The site on this ferredoxin from Turicibacter posed a problem of mixed chemistry. Its helices set greasy methionine, leucine and valine side chains among charged and polar ones, so a binder had to cover the former without stranding the latter away from water. The binder was a nanobody, with residues numbered sequentially along each chain rather than by an antibody scheme.

Target: MSTRYQECVDECLACMKACNFCFNACLIDDHMEPFAHCIHLTKDCADICSFVAKALSSQTNFKNQLCQVCAEICRVCSVECMKHAHTYQHCLRCAQACESCAIACDKVLEVY

Starting design: QVQLVESGGGLVQAGGSLRLSCAASGISVDYALLGWYRQAPGKERELVAGILGLGTSTYYADSVKGRFTISRDNAKNTVYLQMNSLKPEDTAVYYCAATDLYDPPDPYWGQGTQVTVSS

Co-folded model of the target and the binder:
């Protein structure tokens, strides 16, 4: 298993952690309306990242399909969190983690 | 010690184009969340476009999608906003903002550049 798969697993786990933290922080804020889309996307992103980390660790036959979906969800989540990232540190950290995870998933999709 | 210096604003007729530049010092644009905000008279400042980190994630407000493009040049440590198909409602002071990804205090702001779109 190449080093890029191990790096992708690590980035997925980091992204899952950042997305779950951001999800909870958005929920306990007094004003949930601006965060409604962020709440949904961080949950979806955390779930796919958790699944992909498990699947890659067990050497799935479906790495290309899973990494493609994961990268797409992470990019959408990163863009949504950017809306709030200059004001809310949890959104900044989530946006950064999602971008790093998407990059790592893209590297798995590349042929060497 | 972080400085953001905007340039490229001006007066332009509706349908025209402008390119704004934000030269950064004291912060690296490839390790920052970068954004262009605008503030029209009597309005609150709004985020128009953002670009994150090493770079493929971009955000655009619905009002500017398809017309504005954010980009950066890491060698010049500069972020750009290409504004096409300008409308009178795009008239505002445009501000560059940067947040250091490794030391995320409040964002750093430029002094702004005026964009005026005449009908």

All structures and binding effects here were computed, not measured, and may be mistaken.

At the start, the binder's Leu33 in CDR1 lay against the target's Met82, Ala85, His86 and Leu92. CDR2 reached from the target's Val79 to Glu99, while CDR3 met His86, Leu92 and Gln96. Every edit was made in the binder.

## Trial 1: position 52

Changing leucine 52 to lysine in CDR2 lowered predicted affinity. The leucine had rested on the target's Met82, Ala95 and Glu99, whereas the variant could not be placed reliably. Despite the nearby glutamate, a charge probably suited this largely nonpolar spot poorly.

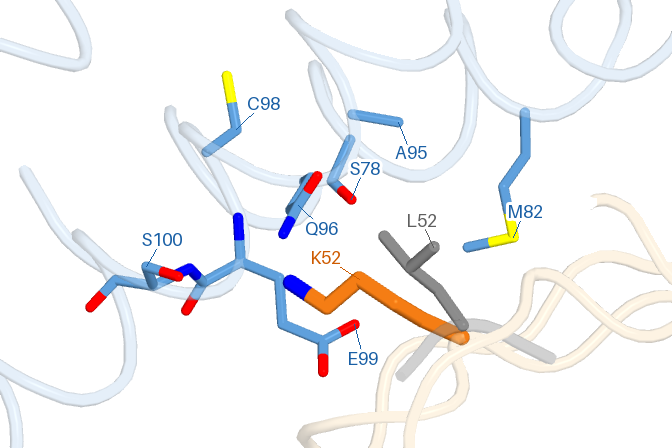
Leucine 52 to lysine, overlaid on the earlier pose near Met82, Ala95 and Glu99, with the old side chain gray, the new one orange and target residues blue. Here and below, any dashes link polar atoms that lie close in one sampled model; the text counts only contacts that most of the models share.

## Trial 2: position 55

The edit of glycine 55 to arginine was predicted to be harmful. This CDR2 glycine had made a backbone hydrogen bond to the target's Glu99, and no dependable binding mode emerged with arginine. The loop may need a backbone shape that glycine adopts most easily.

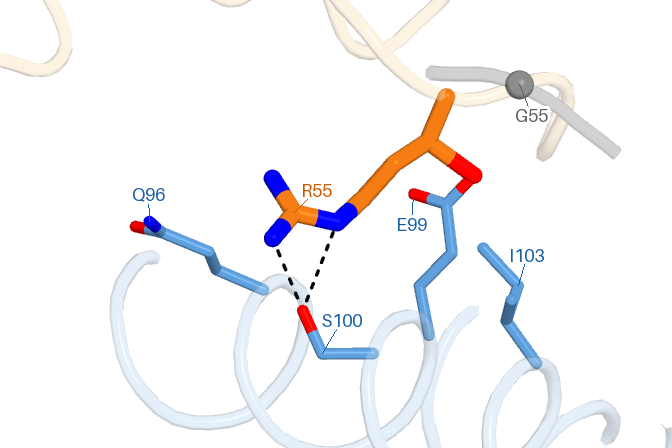
Glycine 55 to arginine, with the target's Gln96, Glu99, Ser100 and Ile103.

## Trial 3: position 59

With tyrosine 59 changed to tryptophan, the design underperformed in silico. The CDR2 tyrosine had covered the target's Val79, Met82 and Lys83. The variant's placement was uncertain, perhaps because the larger double ring fitted that surface less well.

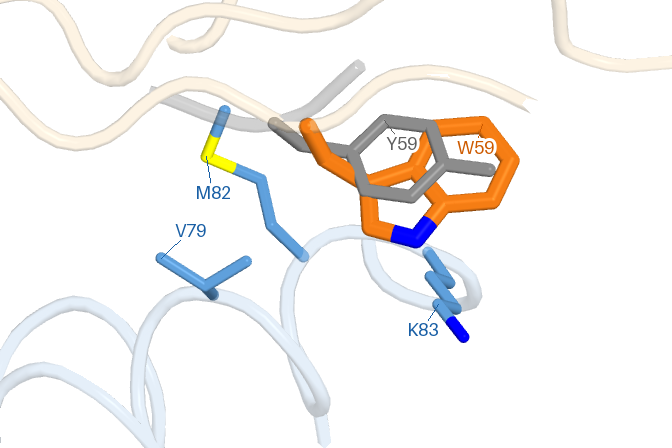
Tyrosine 59 to tryptophan, with the target's Val79, Met82 and Lys83.

## Trial 4: position 101

Changing leucine 101 to tyrosine in CDR3 raised predicted affinity, and this became the running best. Both side chains lay against the target's Leu92 and Gln96. The gains appeared in CDR2, where Leu54 met the target's Ser100, Thr56 hydrogen-bonded to Glu99, and Ser57 settled against Glu99. The ring may have seated the whole binder more favorably.

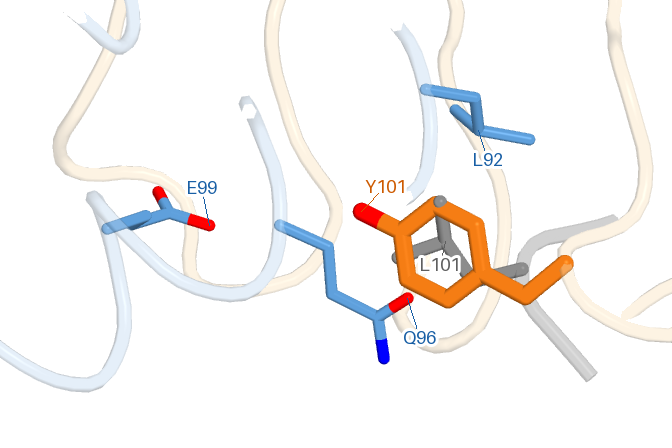
Leucine 101 to tyrosine, with the target's Leu92, Gln96 and Glu99.

## Trial 5: positions 51 and 98

Together, isoleucine 51 to leucine in CDR2 and alanine 98 to proline in CDR3 were expected to reduce affinity sharply. The original residues had only grazed the target's Met82 and His86, respectively, yet the variant had no trustworthy placement. Proline might have distorted the base of CDR3, but the two effects could not be separated.

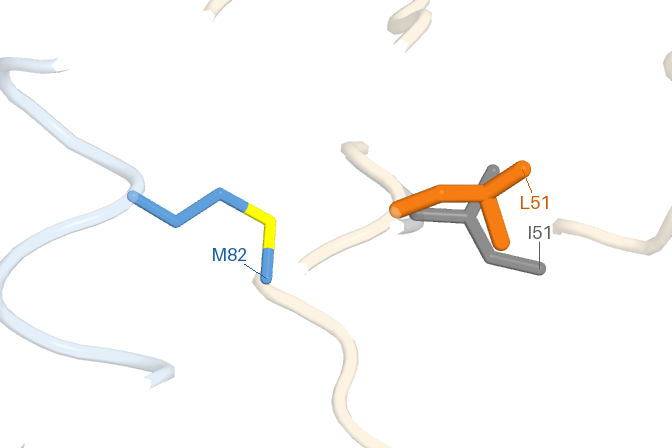
Isoleucine 51 to leucine, overlaid on the earlier pose beside the target's Met82.

## Trial 6: position 59

Predicted affinity was much lower after changing tyrosine 59 to glutamate, and the complex could not be modelled with confidence. Glutamate might in principle pair with the target's Lys83, but it offers little cover for Val79 and Met82. Alongside the tryptophan result, this suggested that both size and nonpolar surface mattered.

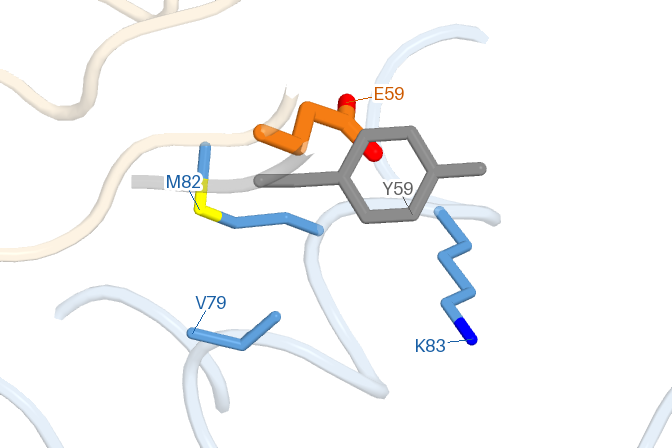
Tyrosine 59 to glutamate, with the target's Val79, Met82 and Lys83.

## Trial 7: position 101

Changing tyrosine 101 to valine was expected to reduce affinity. Valine still touched the target's Gln96 but no longer reached Leu92, and the binder's Tyr59 lost Met82. New contacts, a hydrogen bond from the binder's Tyr37 to His86 and packing of its Leu52 on Gln96, apparently did not compensate.

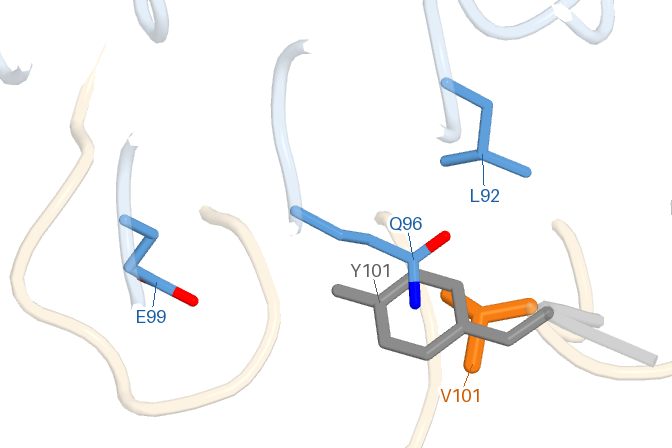
Tyrosine 101 to valine, with the target's Leu92, Gln96 and Glu99.

## Trial 8: position 57

The edit of serine 57 to isoleucine in CDR2 was predicted to be harmless but no help, so serine stayed. Isoleucine kept the backbone hydrogen bond and packing with the target's Glu99 and also lay against Arg75, Ser78, Val79 and Met82. However, the hydrogen bond to Ser78 disappeared, and the binder's Tyr59 lost Val79. Gains and losses seemed to cancel.

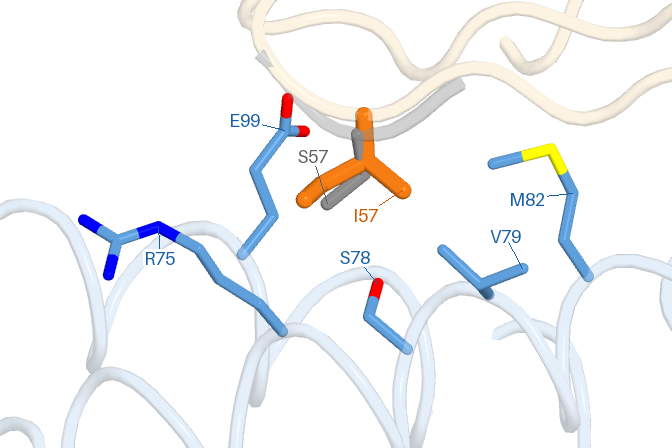
Serine 57 to isoleucine, with the target's Arg75, Ser78, Val79, Met82 and Glu99.

## Trial 9: positions 33 and 101

A variant combining leucine 33 to phenylalanine with tyrosine 101 to tryptophan underperformed badly in silico. The replaced residues had shared the target's Leu92, with Leu33 also covering Met82, Ala85 and His86, and Tyr101 meeting Gln96. No reliable complex emerged, and this trial alone could not apportion the loss.

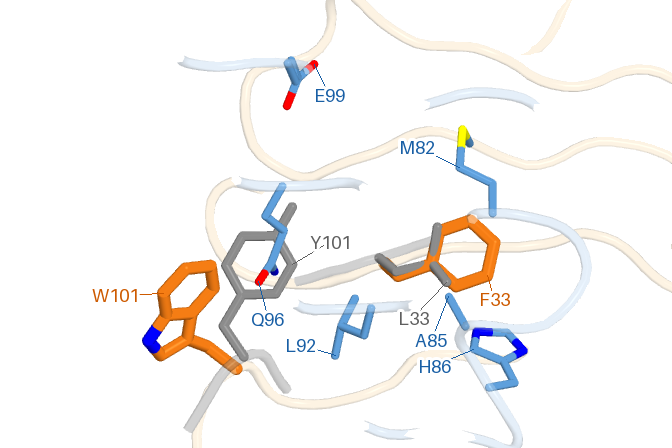
Leucine 33 to phenylalanine and tyrosine 101 to tryptophan, with the target's Met82, His86, Leu92 and Gln96.

## Trial 10: position 52

Changing leucine 52 to aspartate was predicted to be very harmful, and left the binding mode unresolved. In the earlier pose, its negative charge would sit beside the target's Glu99, replacing nonpolar cover for Met82 and Ala95. Since lysine had also fared poorly, the position seemed to disfavor either charge.

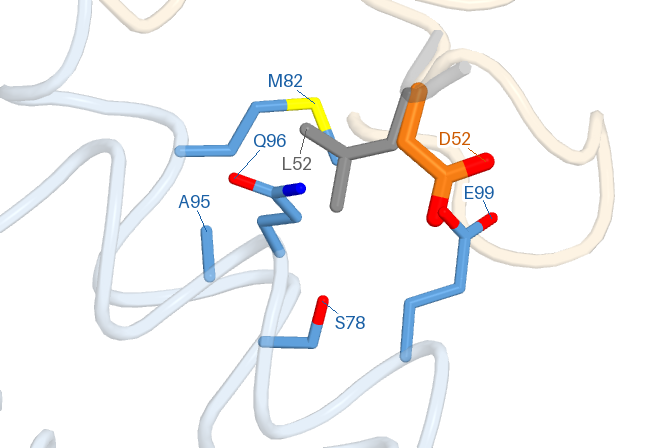
Leucine 52 to aspartate, overlaid on the earlier pose near the target's Met82, Ala95 and Glu99.

## Trial 11: position 101

On its own, tyrosine 101 to tryptophan gave lower predicted affinity. Like valine, tryptophan kept the target's Gln96 but lost Leu92, suggesting that shape mattered more than bulk. The binder's Pro104 also left Gln89 and Leu92, and its Ser57 stopped packing against Glu99. The loss was milder than in trial 9, implying that Phe33 had added harm in that pairing.

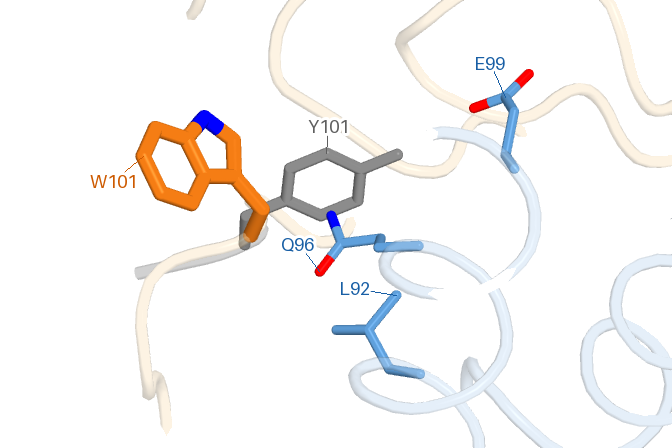
Tyrosine 101 to tryptophan, with the target's Leu92, Gln96 and Glu99.

## Trial 12: position 107

Changing proline 107 to threonine in CDR3 was expected to enhance affinity greatly, and the edit joined Tyr101 in the running best. Proline had simply leaned on the target's His86, whereas threonine hydrogen-bonded to its backbone. The loop's other contacts shifted too: Tyr102 gained a backbone hydrogen bond to the target's Arg93, Asp103 hydrogen-bonded to Gln89, and Pro105 met Gln89 as Pro104 withdrew from Gln89 and Leu92. Both the new bond and release from proline's rigidity may have contributed.

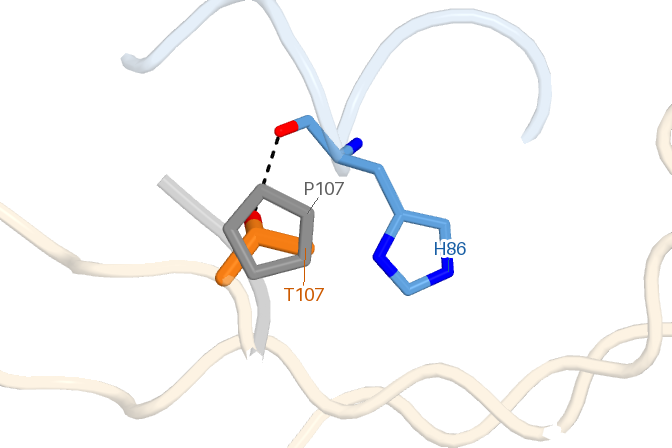
Proline 107 to threonine, with the target's His86.

## Trial 13: positions 51 and 52

Pairing isoleucine 51 to lysine with leucine 52 to arginine gave far lower predicted affinity. Two positive charges replaced nonpolar residues near the target's Met82, and the variant found no convincing placement. Neither edit was isolated, though the result agreed with the earlier charged replacements of Leu52.

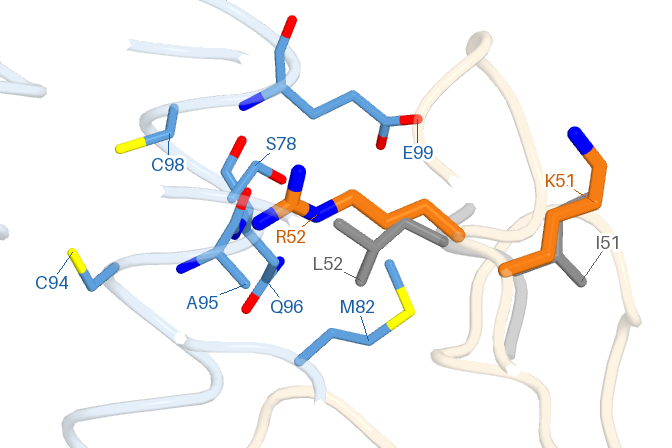
Isoleucine 51 to lysine and leucine 52 to arginine, overlaid on the earlier pose near the target's Met82, Ala95 and Glu99.

## Trial 14: positions 34 and 101

The combination of leucine 34 to isoleucine in CDR1 and tyrosine 101 to tryptophan was expected to reduce affinity substantially. Residue 34 only brushed the target's His86 in either form. Tryptophan retained Gln96 and a backbone hydrogen bond to Arg93 but again lost Leu92. That echoed trial 11, although a contribution from Ile34 could not be excluded.

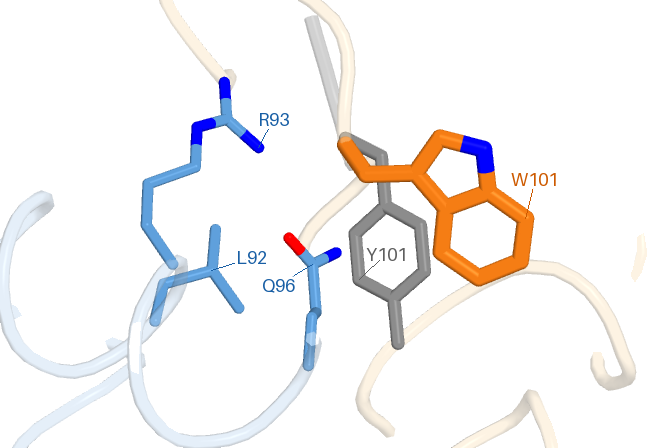
Tyrosine 101 to tryptophan, with the target's Leu92, Arg93 and Gln96.

## Trial 15: position 107

With threonine 107 changed to isoleucine, the design underperformed by a wide margin in silico. Isoleucine touched the target's His86 without hydrogen-bonding to its backbone, and the binder's Leu33 and Thr99 lost their packing and hydrogen bond, respectively, to that histidine. Both side chains branch at the same carbon, so threonine's advantage probably lay in its hydroxyl.

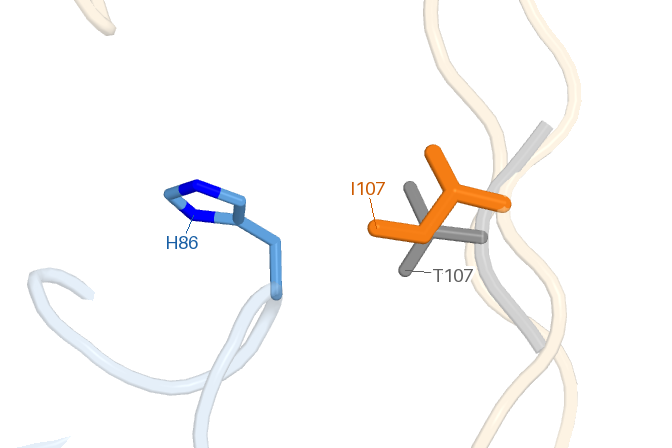
Threonine 107 to isoleucine, with the target's His86.

## Trial 16: positions 57 and 104

Serine 57 to glycine and proline 104 to glutamate were jointly predicted to be harmful. Glycine gave up serine's hydrogen bonds to the target's Ser78 and Glu99. In CDR3, Pro104 had skimmed Gln89, and glutamate found no lasting partner. The binder's Gly53 and Thr56 gained contacts with Glu99, and its Leu52 traded Ala95 for Ser78, but Leu54 lost Ser100 and Tyr102 lost its bond to Arg93. Either edit could have been responsible.

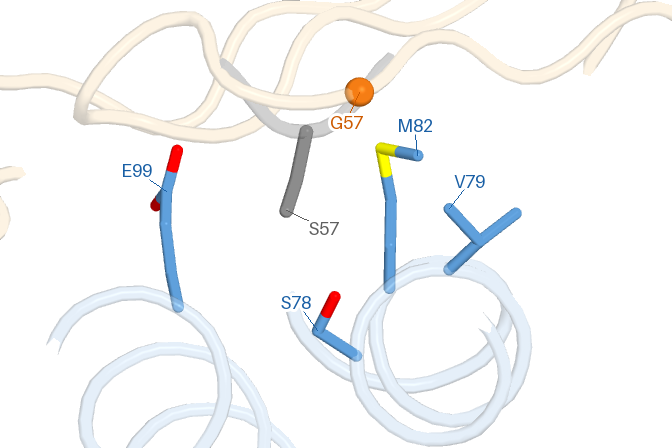
Serine 57 to glycine, with the target's Ser78, Val79, Met82 and Glu99.

## Trial 17: positions 33 and 58

With leucine 33 to tyrosine and threonine 58 to isoleucine, the design outperformed the running best in silico, and both edits were carried forward. Tyr33 kept leucine's contacts with the target's Met82, Ala85, His86 and Leu92 and added a hydrogen bond to the Met82 backbone, which phenylalanine's side chain could not offer. Residue 58 in CDR2 remained marginal to Val79 and Met82, while the binder's Tyr101 lost its backbone bond to Arg93. Tyr33 offered the more visible explanation, but neither edit was tested alone.

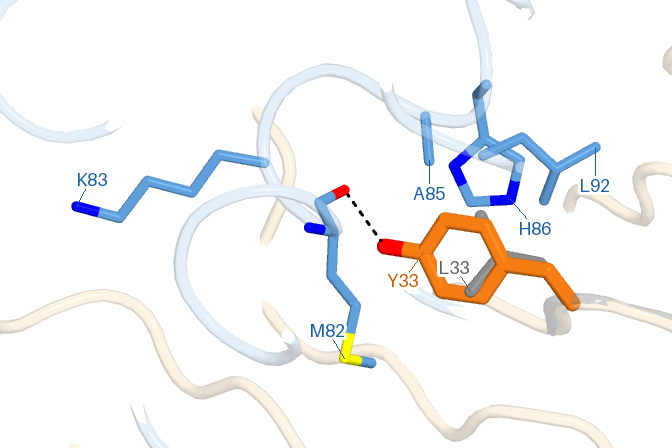
Leucine 33 to tyrosine, with the target's Met82, Lys83, Ala85, His86 and Leu92.

## Trial 18: position 102

Predicted affinity was essentially unchanged by tyrosine 102 to valine, and the edit was not kept. This CDR3 residue hydrogen-bonded to the target's Arg93 through its own backbone in both versions, which probably explained why the ring was dispensable.

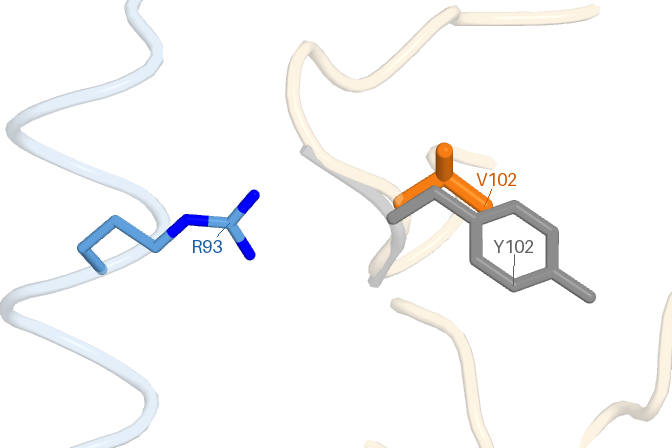
Tyrosine 102 to valine, with the target's Arg93.

## Trial 19: position 55

The variant with glycine 55 changed to asparagine underperformed in silico. The backbone hydrogen bond to the target's Glu99 survived, and the binder's Ser57 even gained contact with Met82, so the contacts did not explain the loss. As with arginine, a side chain may have strained the loop.

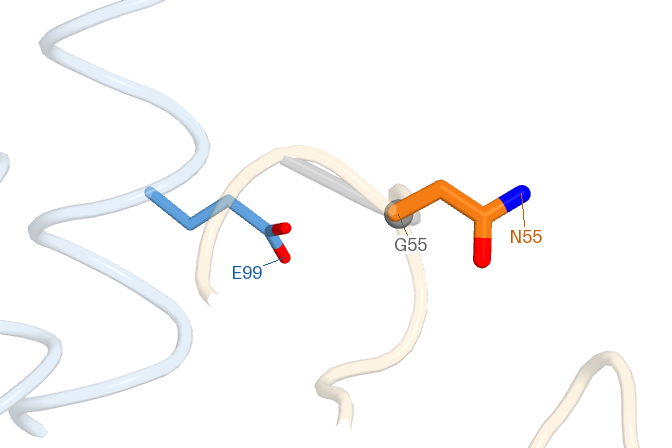
Glycine 55 to asparagine, with the target's Glu99.

## The overall best

The best design came from trial 17 and carried Tyr33, Ile58, Tyr101 and Thr107. Its interface was modelled with confidence, and its predicted affinity was far higher than at the start.

Final design: QVQLVESGGGLVQAGGSLRLSCAASGISVDYAYLGWYRQAPGKERELVAGILGLGTSIYYADSVKGRFTISRDNAKNTVYLQMNSLKPEDTAVYYCAATDYYDPPDTYWGQGTQVTVSS

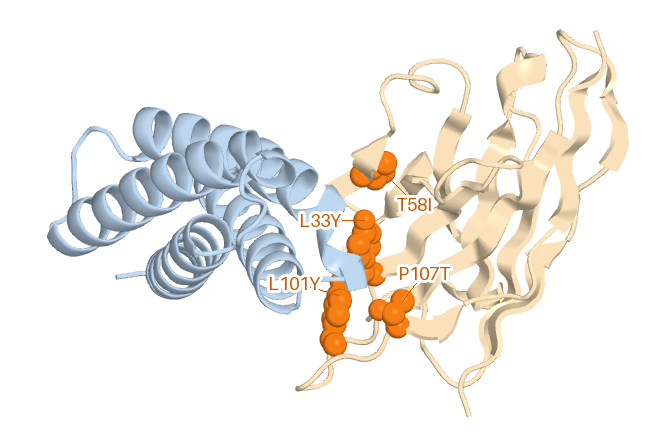
The final complex, with the target pale blue, the binder pale orange and side chains that differ from the start as orange spheres.

## What this target wanted

The predictions favored close-fitting cover for the target's Met82 and Leu92. That meant nonpolar leucine at binder position 52, tyrosine at 59 across Val79, Met82 and Lys83, and tyrosine at 101 spanning Leu92 and Gln96. Tyrosine at 33 touched both Met82 and Leu92, though its apparent benefit came only in company with Ile58.

Around that core, they favored hydrogen bonds: threonine at 107 to the target's His86 backbone, the binder's Asp103 to Gln89, and the backbone of binder residues 54 to 57 to Glu99, with glycine kept at 55. Positions 57 and 102 tolerated isoleucine and valine, respectively, which preserved their backbone bonds.

The predictions disfavored charges at 52, glutamate or tryptophan at 59, arginine or asparagine at 55, valine or tryptophan at 101, and nonpolar residues at 107. Placing an opposite charge near the target's Glu99 or Lys83 brought no predicted gain in any trial.